# Fitting an antibody Fv to sporulation protein Cse60

Here is our target, sporulation protein Cse60 from Nitrosopumilus sp., possibly a single domain of it: MRQISIHTASNQILVMEEVNEFLKDLDNNELIDIKYSMVVRGDEIFYSALMIYEEKENQGDDNLTMYE

And here is the antibody Fv we start from: VH: EVQLVESGPALVKPTQTLTLTCSFSGFSLSTGYFFISWIRQPPGKALEWLALIFISKTTQYITYSSSLKTRLTISKDTSKSQVVLTMTNMDPVDTATYYCARLLVSYTTNYYRYDLWGRGTLVTVSS VL: QPVLTQPPSASGTPGQRVTISCSGSSSKFGLLYISWYQQVPGTAPKLLIYGNDERASGVPDRFSGSKSATSASLAISGLQSEDEADYYCAAVDDSGDITTVFGGGTKLTVL

Predicted starting complex, target first:
Amino acid sequence: MRQISIHTASNQILVMEEVNEFLKDLDNNELIDIKYSMVVRGDEIFYSALMIYEEKENQGDDNLTMYE
Amino acid sequence: EVQLVESGPALVKPTQTLTLTCSFSGFSLSTGYFFISWIRQPPGKALEWLALIFISKTTQYITYSSSLKTRLTISKDTSKSQVVLTMTNMDPVDTATYYCARLLVSYTTNYYRYDLWGRGTLVTVSS
Amino acid sequence: QPVLTQPPSASGTPGQRVTISCSGSSSKFGLLYISWYQQVPGTAPKLLIYGNDERASGVPDRFSGSKSATSASLAISGLQSEDEADYYCAAVDDSGDITTVFGGGTKLTVL
């Protein structure tokens, strides 16, 4: 199932850290795309990465009453 | 106690490579994310930023002063709480006090700050 | 790459208010956050102000900072003899590669 994850911080390096942690923990999921944005709100700057990925469904009897 | 300590040779001959080590103690990755920068100051002159490295288990991030980039290499060993700067082809004009400093980052503000400095180490480049 | 310009010297008498300016050469100066550092001769720099106007822990409230689109200022009120030092403004530019620039420094003399 296609999912998104959003990572936001006031510093680009911290967004990069969160994205790298996400990529490290990707496991069986497939990264589709990354969208990056920066916005100024007043005198503050925010950086966001939007991750688009395909979540691999669990297989096996024990854990497969999946939520729909 | 939170501190940074620079170590390396006090005297270097022209053309030699300088290697400096910054050891940090009393804080680690478990207390938050930060950069370590190297900053130098020739006697009686202004502070000059040389390089920074992000201290993280996951992210490799390094930048260098554009004017000195070809002579500089910065690396980290997070298991030893150390950062190493290497500067090639030393010249008498590179005589300076070399500092390492901690640059703090925050999720909620873009307010970078060098909140912790080592005492500095004087490196003299002379025949 | 921004250049930060400071006057090479400043002076005042005890009890006066002194300001030290820091002006930027780049059109992006208005988006930069300025920090200020005090350096007593023979010692490492010490953080005074960050984020243009935030005082670091343990810094007396007679030190203050301000910033406009083209200039930043460090103000020292109630000037004391121990305030005699070199003062540096600095900025971290993170619009591309993350880099630091320091001003040329200002030698403050207390007369």
């Amino acid at each position: 199932m296609r999912q998104i994850s959003i990572h936001t911080a006031s510093n680009q390096i911290l967004v990069m850290e969160e994205v790298n942690e996400f990529l490290k923990d990707l496991d069986n999921n497939e990264l589709i795309d990354i969208k990056y944005s920066m916005v100024v709100r007043g005198d503050e700057i925010f950086y966001s990465a939007l991750m688009i990925y395909e979540e691999k469904e669990n297989q096996g009897d024990d854990n497969l009453t999946m939520y729909e | 106690e939170v501190q940074l300590v620079e170590s390396g040779p006090a005297l270097v001959k022209p053309t030699q490579t300088l290697t400096l080590t910054c050891s940090f103690s009393g804080f680690s990755l478990s207390t938050g994310y930060f950069f370590i920068s190297w900053i130098r100051q020739p006697p009686g002159k202004a502070l000059e930023w040389l390089a920074l490295i992000f201290i993280s288990k996951t992210t490799q991030y390094i930048t260098y002063s554009s004017s000195l980039k070809t002579r500089l290499t910065i690396s980290k060993d997070t298991s030893k709480s150390q950062v190493v700067l290497t500067m090639t082809n030393m010249d008498p004009v590179d005589t300076a006090t070399y500092y390492c400093a901690r640059l703090l980052v925050s999720y909620t503000t873009n307010y970078y700050r060098y909140d912790l400095w080592g005492r500095g180490t004087l490196v003299t480049v002379s025949s | 790459q921004p250049v930060l310009t400071q006057p090479p010297s400043a002076s005042g008498t005890p009890g006066q208010r002194v300001t030290i300016s820091c002006s930027g050469s780049s059109s992006k100066f208005g988006l930069l956050y300025i920090s200020w550092y005090q350096q007593v001769p023979g010692t490492a720099p010490k953080l005074l102000i960050y984020g243009n106007d935030e005082r670091a822990s343990g810094v007396p409230d007679r030190f203050s900072g301000s910033k406009s689109a083209t200039s930043a200022s460090l103000a020292i009120s109630g000037l004391q003899s121990e305030d005699e030092a070199d003062y540096y403004c600095a900025a971290v530019d993170d619009s591309g590669d993350i880099t630091t620039v320091f001003g040329g420094g200002t030698k403050l003399t207390v007369l």

All the structures and binding effects we discuss are inferred by computation, not observed. HC and LC mark the binder's heavy and light chains, and numbering runs sequentially along each chain instead of following an antibody scheme.

Let's look at the site. On the target, a strand ending at A9 turns through S10 and N11 into a helix, which displays hydrophobic I13, L14 and M16 beside acidic E17, E18 and E21. Target D43 and E44 form another acidic patch nearby. CDR-H1 and CDR-H2 sit on the helix, CDR-H3 follows the turn, and the LC reaches target Q12 and D43.

We compare each mutant with the baseline, the best design so far.

## CDR-H3 and the turn into the helix

We begin with HC S56V+Y107F. HC S56, in CDR-H2, hydrogen-bonds to target E17. HC Y107, in CDR-H3, lies against target A9, L14 and E18, with hydrogen bonds to S10 and E18. The predicted binding outlook is negative. The model cannot place this mutant reliably, but both substitutions remove a hydroxyl facing a glutamate, which may be the cost.

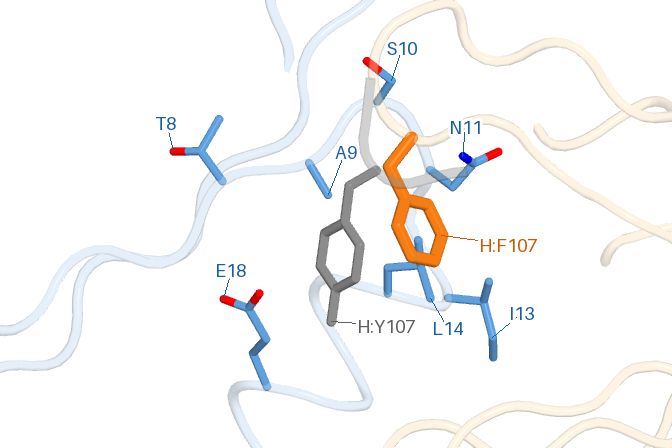
HC Y107F is overlaid on the baseline pose near target S10, L14 and E18, with the old side chain gray, the new one orange and target residues blue. These views use one predicted model apiece and draw its polar contacts as dashes; the text goes by what most predictions agree on, which may be fewer bonds.

Next comes HC V105I+S106K+T108S with LC G96N. HC V105 touches target L14, and the backbones of HC S106 and T108 bond to target N11 and S10, respectively. LC G96, in CDR-L3, has no steady contact. When these enter the baseline, predicted binding declines. No dependable pose emerges, so contacts cannot tell us why.

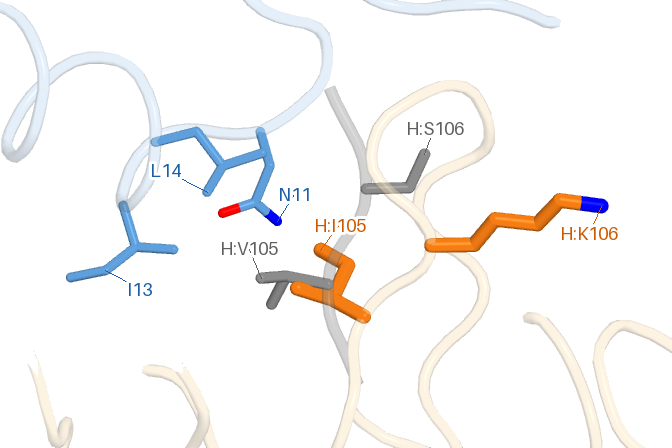
HC V105I+S106K appears beside target N11, I13 and L14.

Now take HC T109P with LC G96S. Only the threonine engages the target, through a backbone hydrogen bond to N11. If we made this pair, binding would probably be compromised. The pose is uncertain, though proline lacks an amide hydrogen and restricts the backbone, which could disturb this loop.

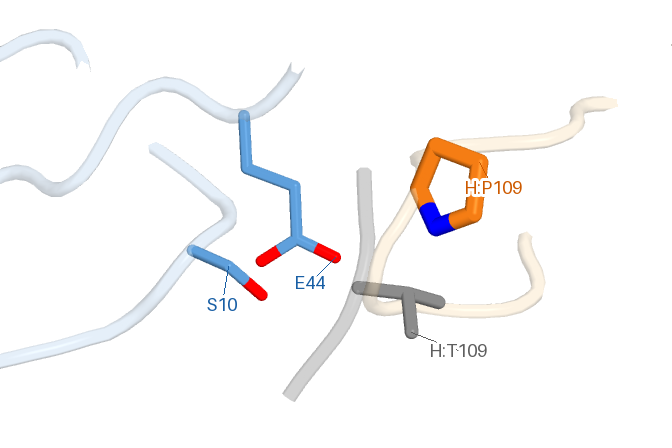
HC T109P is shown with target S10 and E44.

Consider HC F54K+N110H with LC D94L+G96Q. HC F54 rests on target I13 and E17, HC N110 grazes target S10 and N11, and the LC D94 backbone bonds to target Q12. This mutant is expected to bind far less tightly than the baseline. We have no trustworthy pose, and putting a charge beside hydrophobic target I13 is only one possible cause.

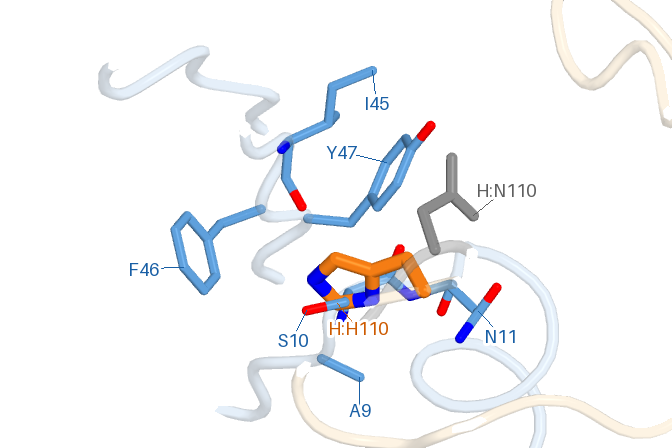
HC N110H is overlaid on the baseline pose near target S10, N11 and F46.

What about HC S106V+Y107K with LC I98L? The HC pair holds the target's turn and E18, while LC I98 just brushes target I13. The predicted outlook is neutral, so we keep the starting design. HC K107 retains a backbone bond with target S10 and forms a salt bridge to E18. LC L98 settles against target I13, but HC V106 loses the bond to target N11. Gains and losses may cancel.

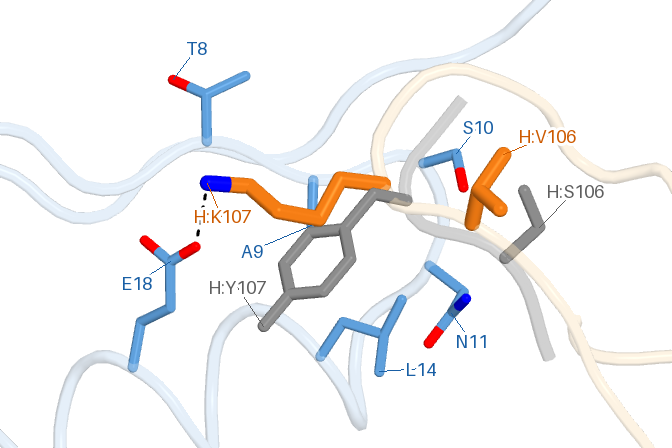
HC S106V+Y107K appears with target S10, N11, L14 and E18.

## The acidic patches

We turn to HC T59H+Y107W with LC Y33R. HC T59 touches target M16 and bonds to E17 and N20, HC Y107 bonds to target S10 and E18, and LC Y33, in CDR-L1, bonds to the target's D43 backbone. With these introduced, computed binding declines. No pose is convincing, although the larger HC rings might fit poorly where hydroxyls serve polar partners.

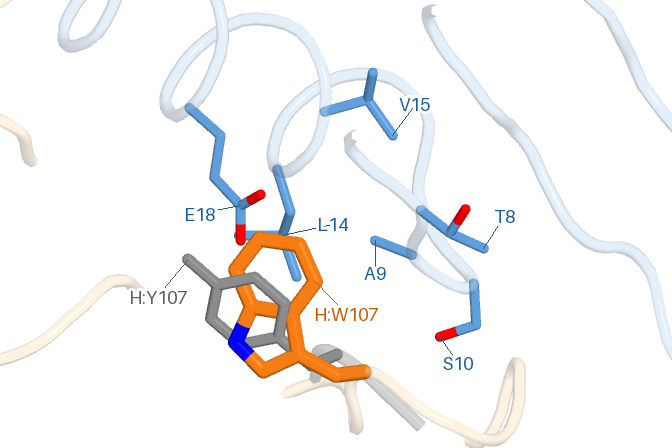
HC Y107W is drawn near target A9, L14 and E18.

Now try HC Y107K+N110S with LC Y33K+I98Y. The old tyrosines bond to target E18 and D43, while HC N110 and LC I98 make only glancing contact. If these were made, binding would probably improve, and this becomes our baseline.

HC K107 forms a salt bridge with target E18 and keeps its backbone bonds to S10. HC S110 hydrogen-bonds to target E44 through both backbone and side chain. LC K33 keeps the bond to target D43 and adds a salt bridge to E44. LC Y98 covers target N11 and I13 and bonds to the Q12 backbone. A few contacts disappear, including that of LC D94 with target Q12. Matching the target's negative charge plausibly helps, but HC Y107K also appears in our neutral mutant, so we credit the combination.

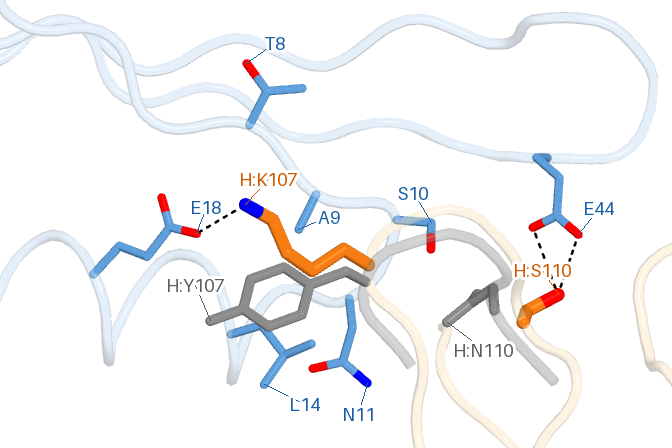
HC Y107K+N110S is shown with target S10, E18 and E44.

## Around target N11, I13 and L14

Our next mutant is HC F54Y+S110G+Y112W. HC F54 now contacts target I13, L14 and E17, HC S110 holds target E44, and HC Y112 bonds to target N11. We expect much weaker binding than the baseline. Without a reliable pose, we can only suspect the lost serine hydroxyl or the added hydroxyl against the helix.

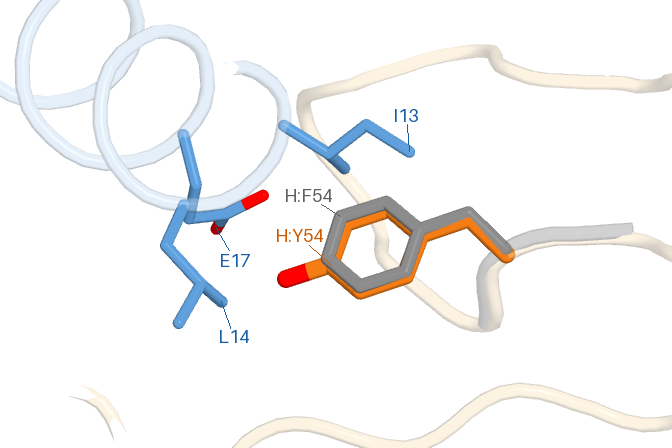
HC F54Y appears beside target I13, L14 and E17.

Take HC V105T with LC K33G. The valine sits against target N11 and L14, and the lysine engages target D43 and E44. The predicted outlook is strongly negative. The pose is unresolved, but glycine cannot supply the salt bridge to target E44, a plausible cause.

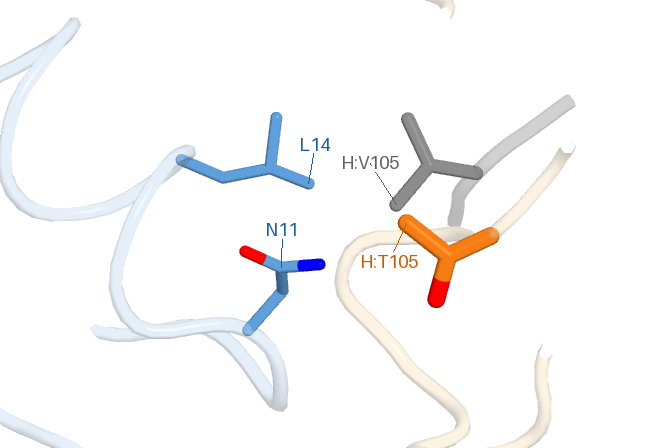
HC V105T is drawn with target N11 and L14.

Now combine HC Q60N+V105T with LC T100V. Only HC V105 has steady contacts, again with target N11 and L14. When these enter the baseline, predicted binding improves, and we carry all three forward. HC T105 still touches target L14 and now hydrogen-bonds to N11. Threonine, shaped like valine but polar, seems suited to this boundary, although its two companions, still without steady contacts, could act indirectly. This also points toward LC K33G as the previous mutant's problem.

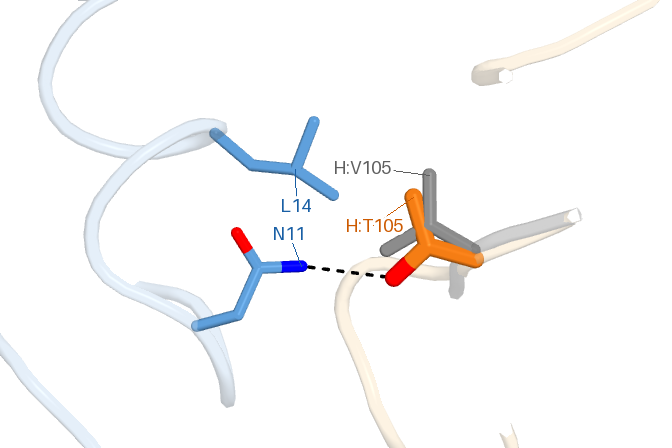
HC V105T sits beside target N11 and L14.

Next is LC L31S+T99I, at CDR-L1 and CDR-L3 positions with no lasting target contact. If we made these substitutions, binding would probably be about unchanged, so the baseline stays. Neither new residue engages the target, which may explain the indifference.

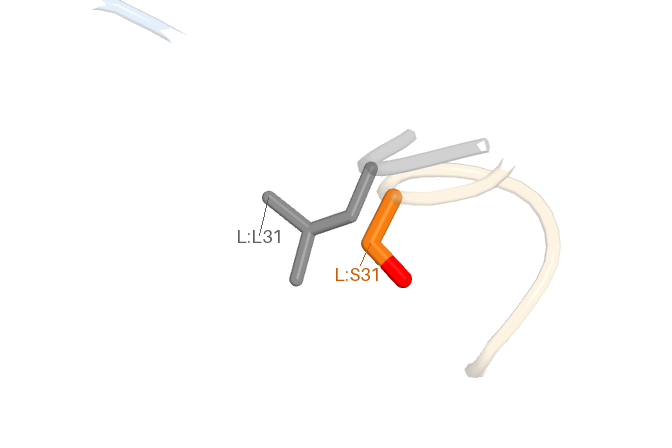
LC L31S is shown with no target residue near enough to draw.

Consider HC F54R+Y61G+T108V. Both aromatic rings lie on target I13, while HC T108 skims target S10, E44 and F46. This mutant is predicted to bind far less tightly. It cannot be placed with confidence, but stripping two rings from the helix's hydrophobic face is a likely liability.

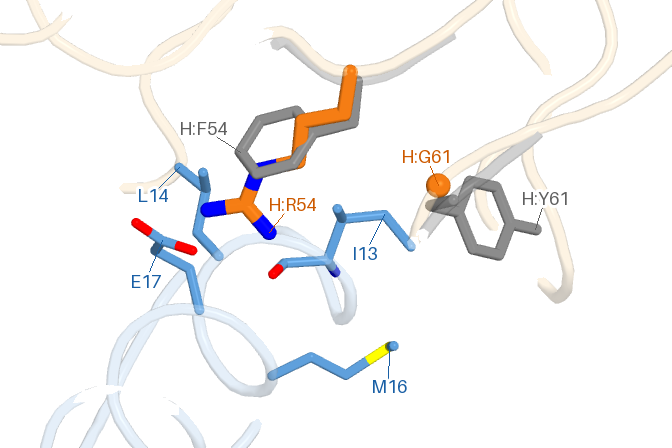
HC F54R+Y61G is overlaid on the baseline pose near target I13, L14, M16 and E17.

Now we have HC S106A+S110N with LC K33Y+Y98L. The HC S106 backbone bonds to target S10, HC S110 and LC K33 hold target E44, and LC Y98 spans target N11 to I13. The computed outlook is strongly negative. HC A106 keeps its backbone bond, but HC N110 and LC Y33 make no bonds to target E44, and LC L98 retains only target I13. Losing those polar links probably matters.

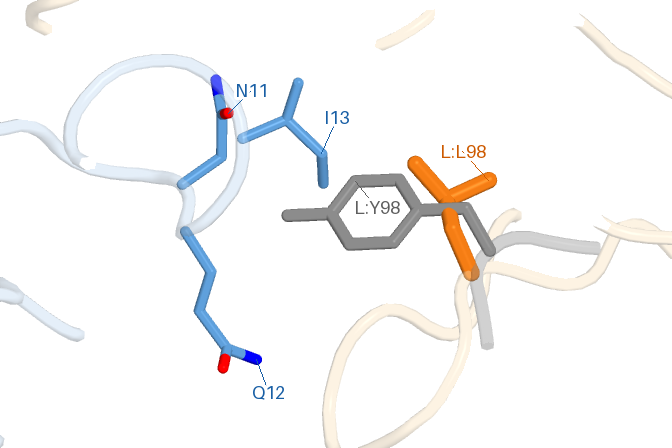
LC Y98L appears with target N11, Q12 and I13.

What about HC I55L+Y112F? HC I55 has no steady contact, and in this baseline HC Y112 only grazes target N11. With the pair introduced, modelled binding improves, and we keep both. HC F112 rests against target N11, HC L55 stays uninvolved, and HC Y61 regains an earlier contact with target M16. The tyrosine hydroxyl looks dispensable, though we cannot separate the two substitutions.

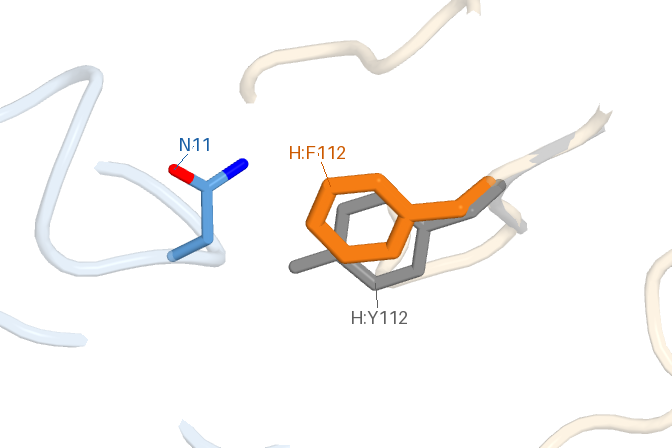
HC Y112F is drawn beside target N11.

Then comes HC T31D+F112W. HC T31, in CDR-H1, has no steady partner, and HC F112 lies on target N11. If these were made, binding would probably improve, so both join the baseline. HC W112 also lies on target N11, and HC D31 gains no partner, so the contacts do not explain the gain. A broader ring may cover the asparagine better. Tryptophan is evidently tolerated here, despite its earlier appearance in a poor mutant.

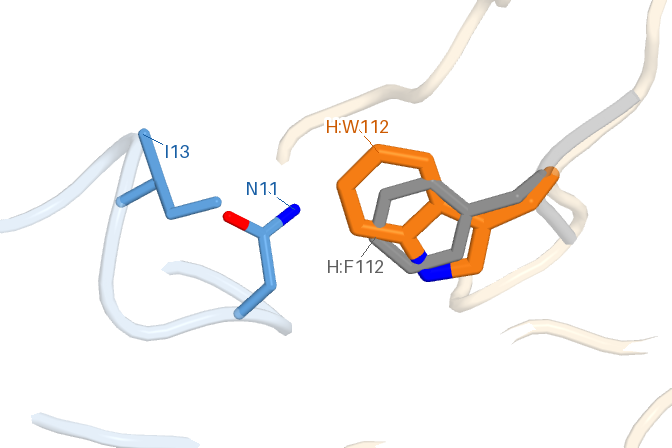
HC F112W is shown with target N11 and I13.

## The helix face and target E44

Take HC F54Y+S110K with LC Y98M. HC F54 covers target I13, L14 and E17, HC S110 bonds to target E44, and LC Y98 lies along target N11 to I13. We expect this mutant to bind far less tightly than the baseline.

The pose shifts. HC Y54 gains a hydrogen bond to target E17 but leaves L14, while HC S56 and T58 lose their bonds to target E17 and E21. HC K110 bonds to the target's S10 backbone instead of E44, and LC M98 loses steady contact. The new bonds apparently cannot repay these losses, and a lysine near a glutamate need not form a salt bridge.

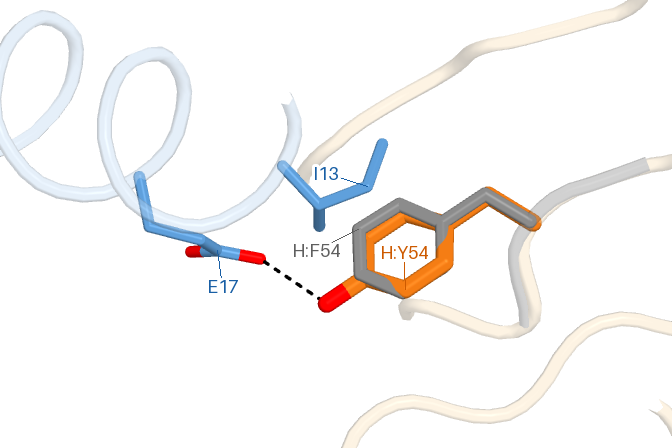
HC F54Y appears near target I13 and E17, with the old binder overlaid on the new pose.

Now consider HC T58V with LC K33Y. HC T58 touches target N20 and hydrogen-bonds to E21, and LC K33 holds target D43 and E44. The predicted outlook is strongly negative. HC V58 contacts target N20, E21 and K24 but has no hydroxyl to offer. LC Y33 keeps the bond to target D43, yet trades the E44 salt bridge for a hydrogen bond. Elsewhere, HC T105 loses its bond to target N11 as other bonds form around the turn. Poorer pairing with the two glutamates may explain the drop.

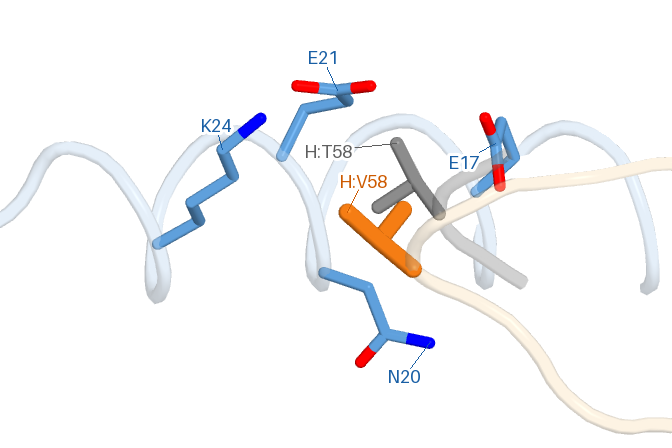
HC T58V is drawn with target E17, N20, E21 and K24.

## The whole interface

Our best design carries HC T31D+I55L+Q60N+V105T+Y107K+N110S+Y112W and LC Y33K+I98Y+T100V. It has a confidently modelled interface and is predicted to bind far better than the start.

Here is its sequence: VH: EVQLVESGPALVKPTQTLTLTCSFSGFSLSDGYFFISWIRQPPGKALEWLALIFLSKTTNYITYSSSLKTRLTISKDTSKSQVVLTMTNMDPVDTATYYCARLLTSKTTSYWRYDLWGRGTLVTVSS VL: QPVLTQPPSASGTPGQRVTISCSGSSSKFGLLKISWYQQVPGTAPKLLIYGNDERASGVPDRFSGSKSATSASLAISGLQSEDEADYYCAAVDDSGDYTVVFGGGTKLTVL

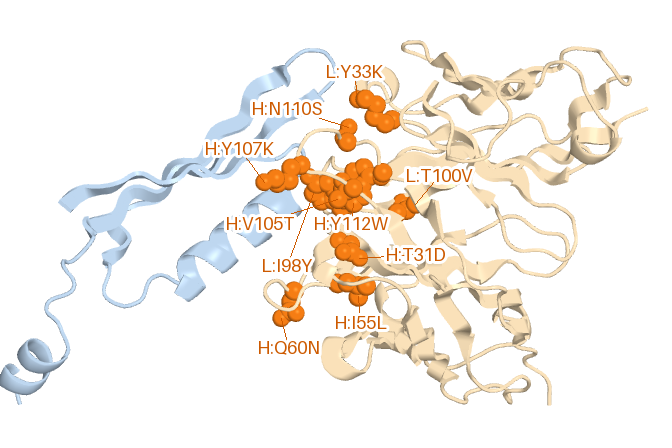
The final complex shows the target in pale blue, the binder in pale orange and side chains that differ from the start as orange spheres.

So what does this target want? On the helix, the predictions favor aromatic rings over target I13, L14 and M16, supplied by HC Y33, F35, F54 and Y61. Beside them, they favor small hydroxyl side chains at HC 56, 58 and 59 for target E17, N20 and E21.

At the turn, the favored design lays the CDR-H3 backbone along target S10 and surrounds target N11 with threonine at HC 105, a large ring at HC 112 and tyrosine at LC 98. It meets target E18 with lysine at HC 107, and target E44 with serine at HC 110 and lysine at LC 33.

The predictions argue against replacing HC F54, even with tyrosine, removing the CDR-H2 hydroxyls, or giving up HC S110, LC K33 or LC Y98. Because every mutant combines substitutions, these preferences are best supported as a set: rings on the hydrophobic face, with hydroxyls and well-placed positive charges at the surrounding acids.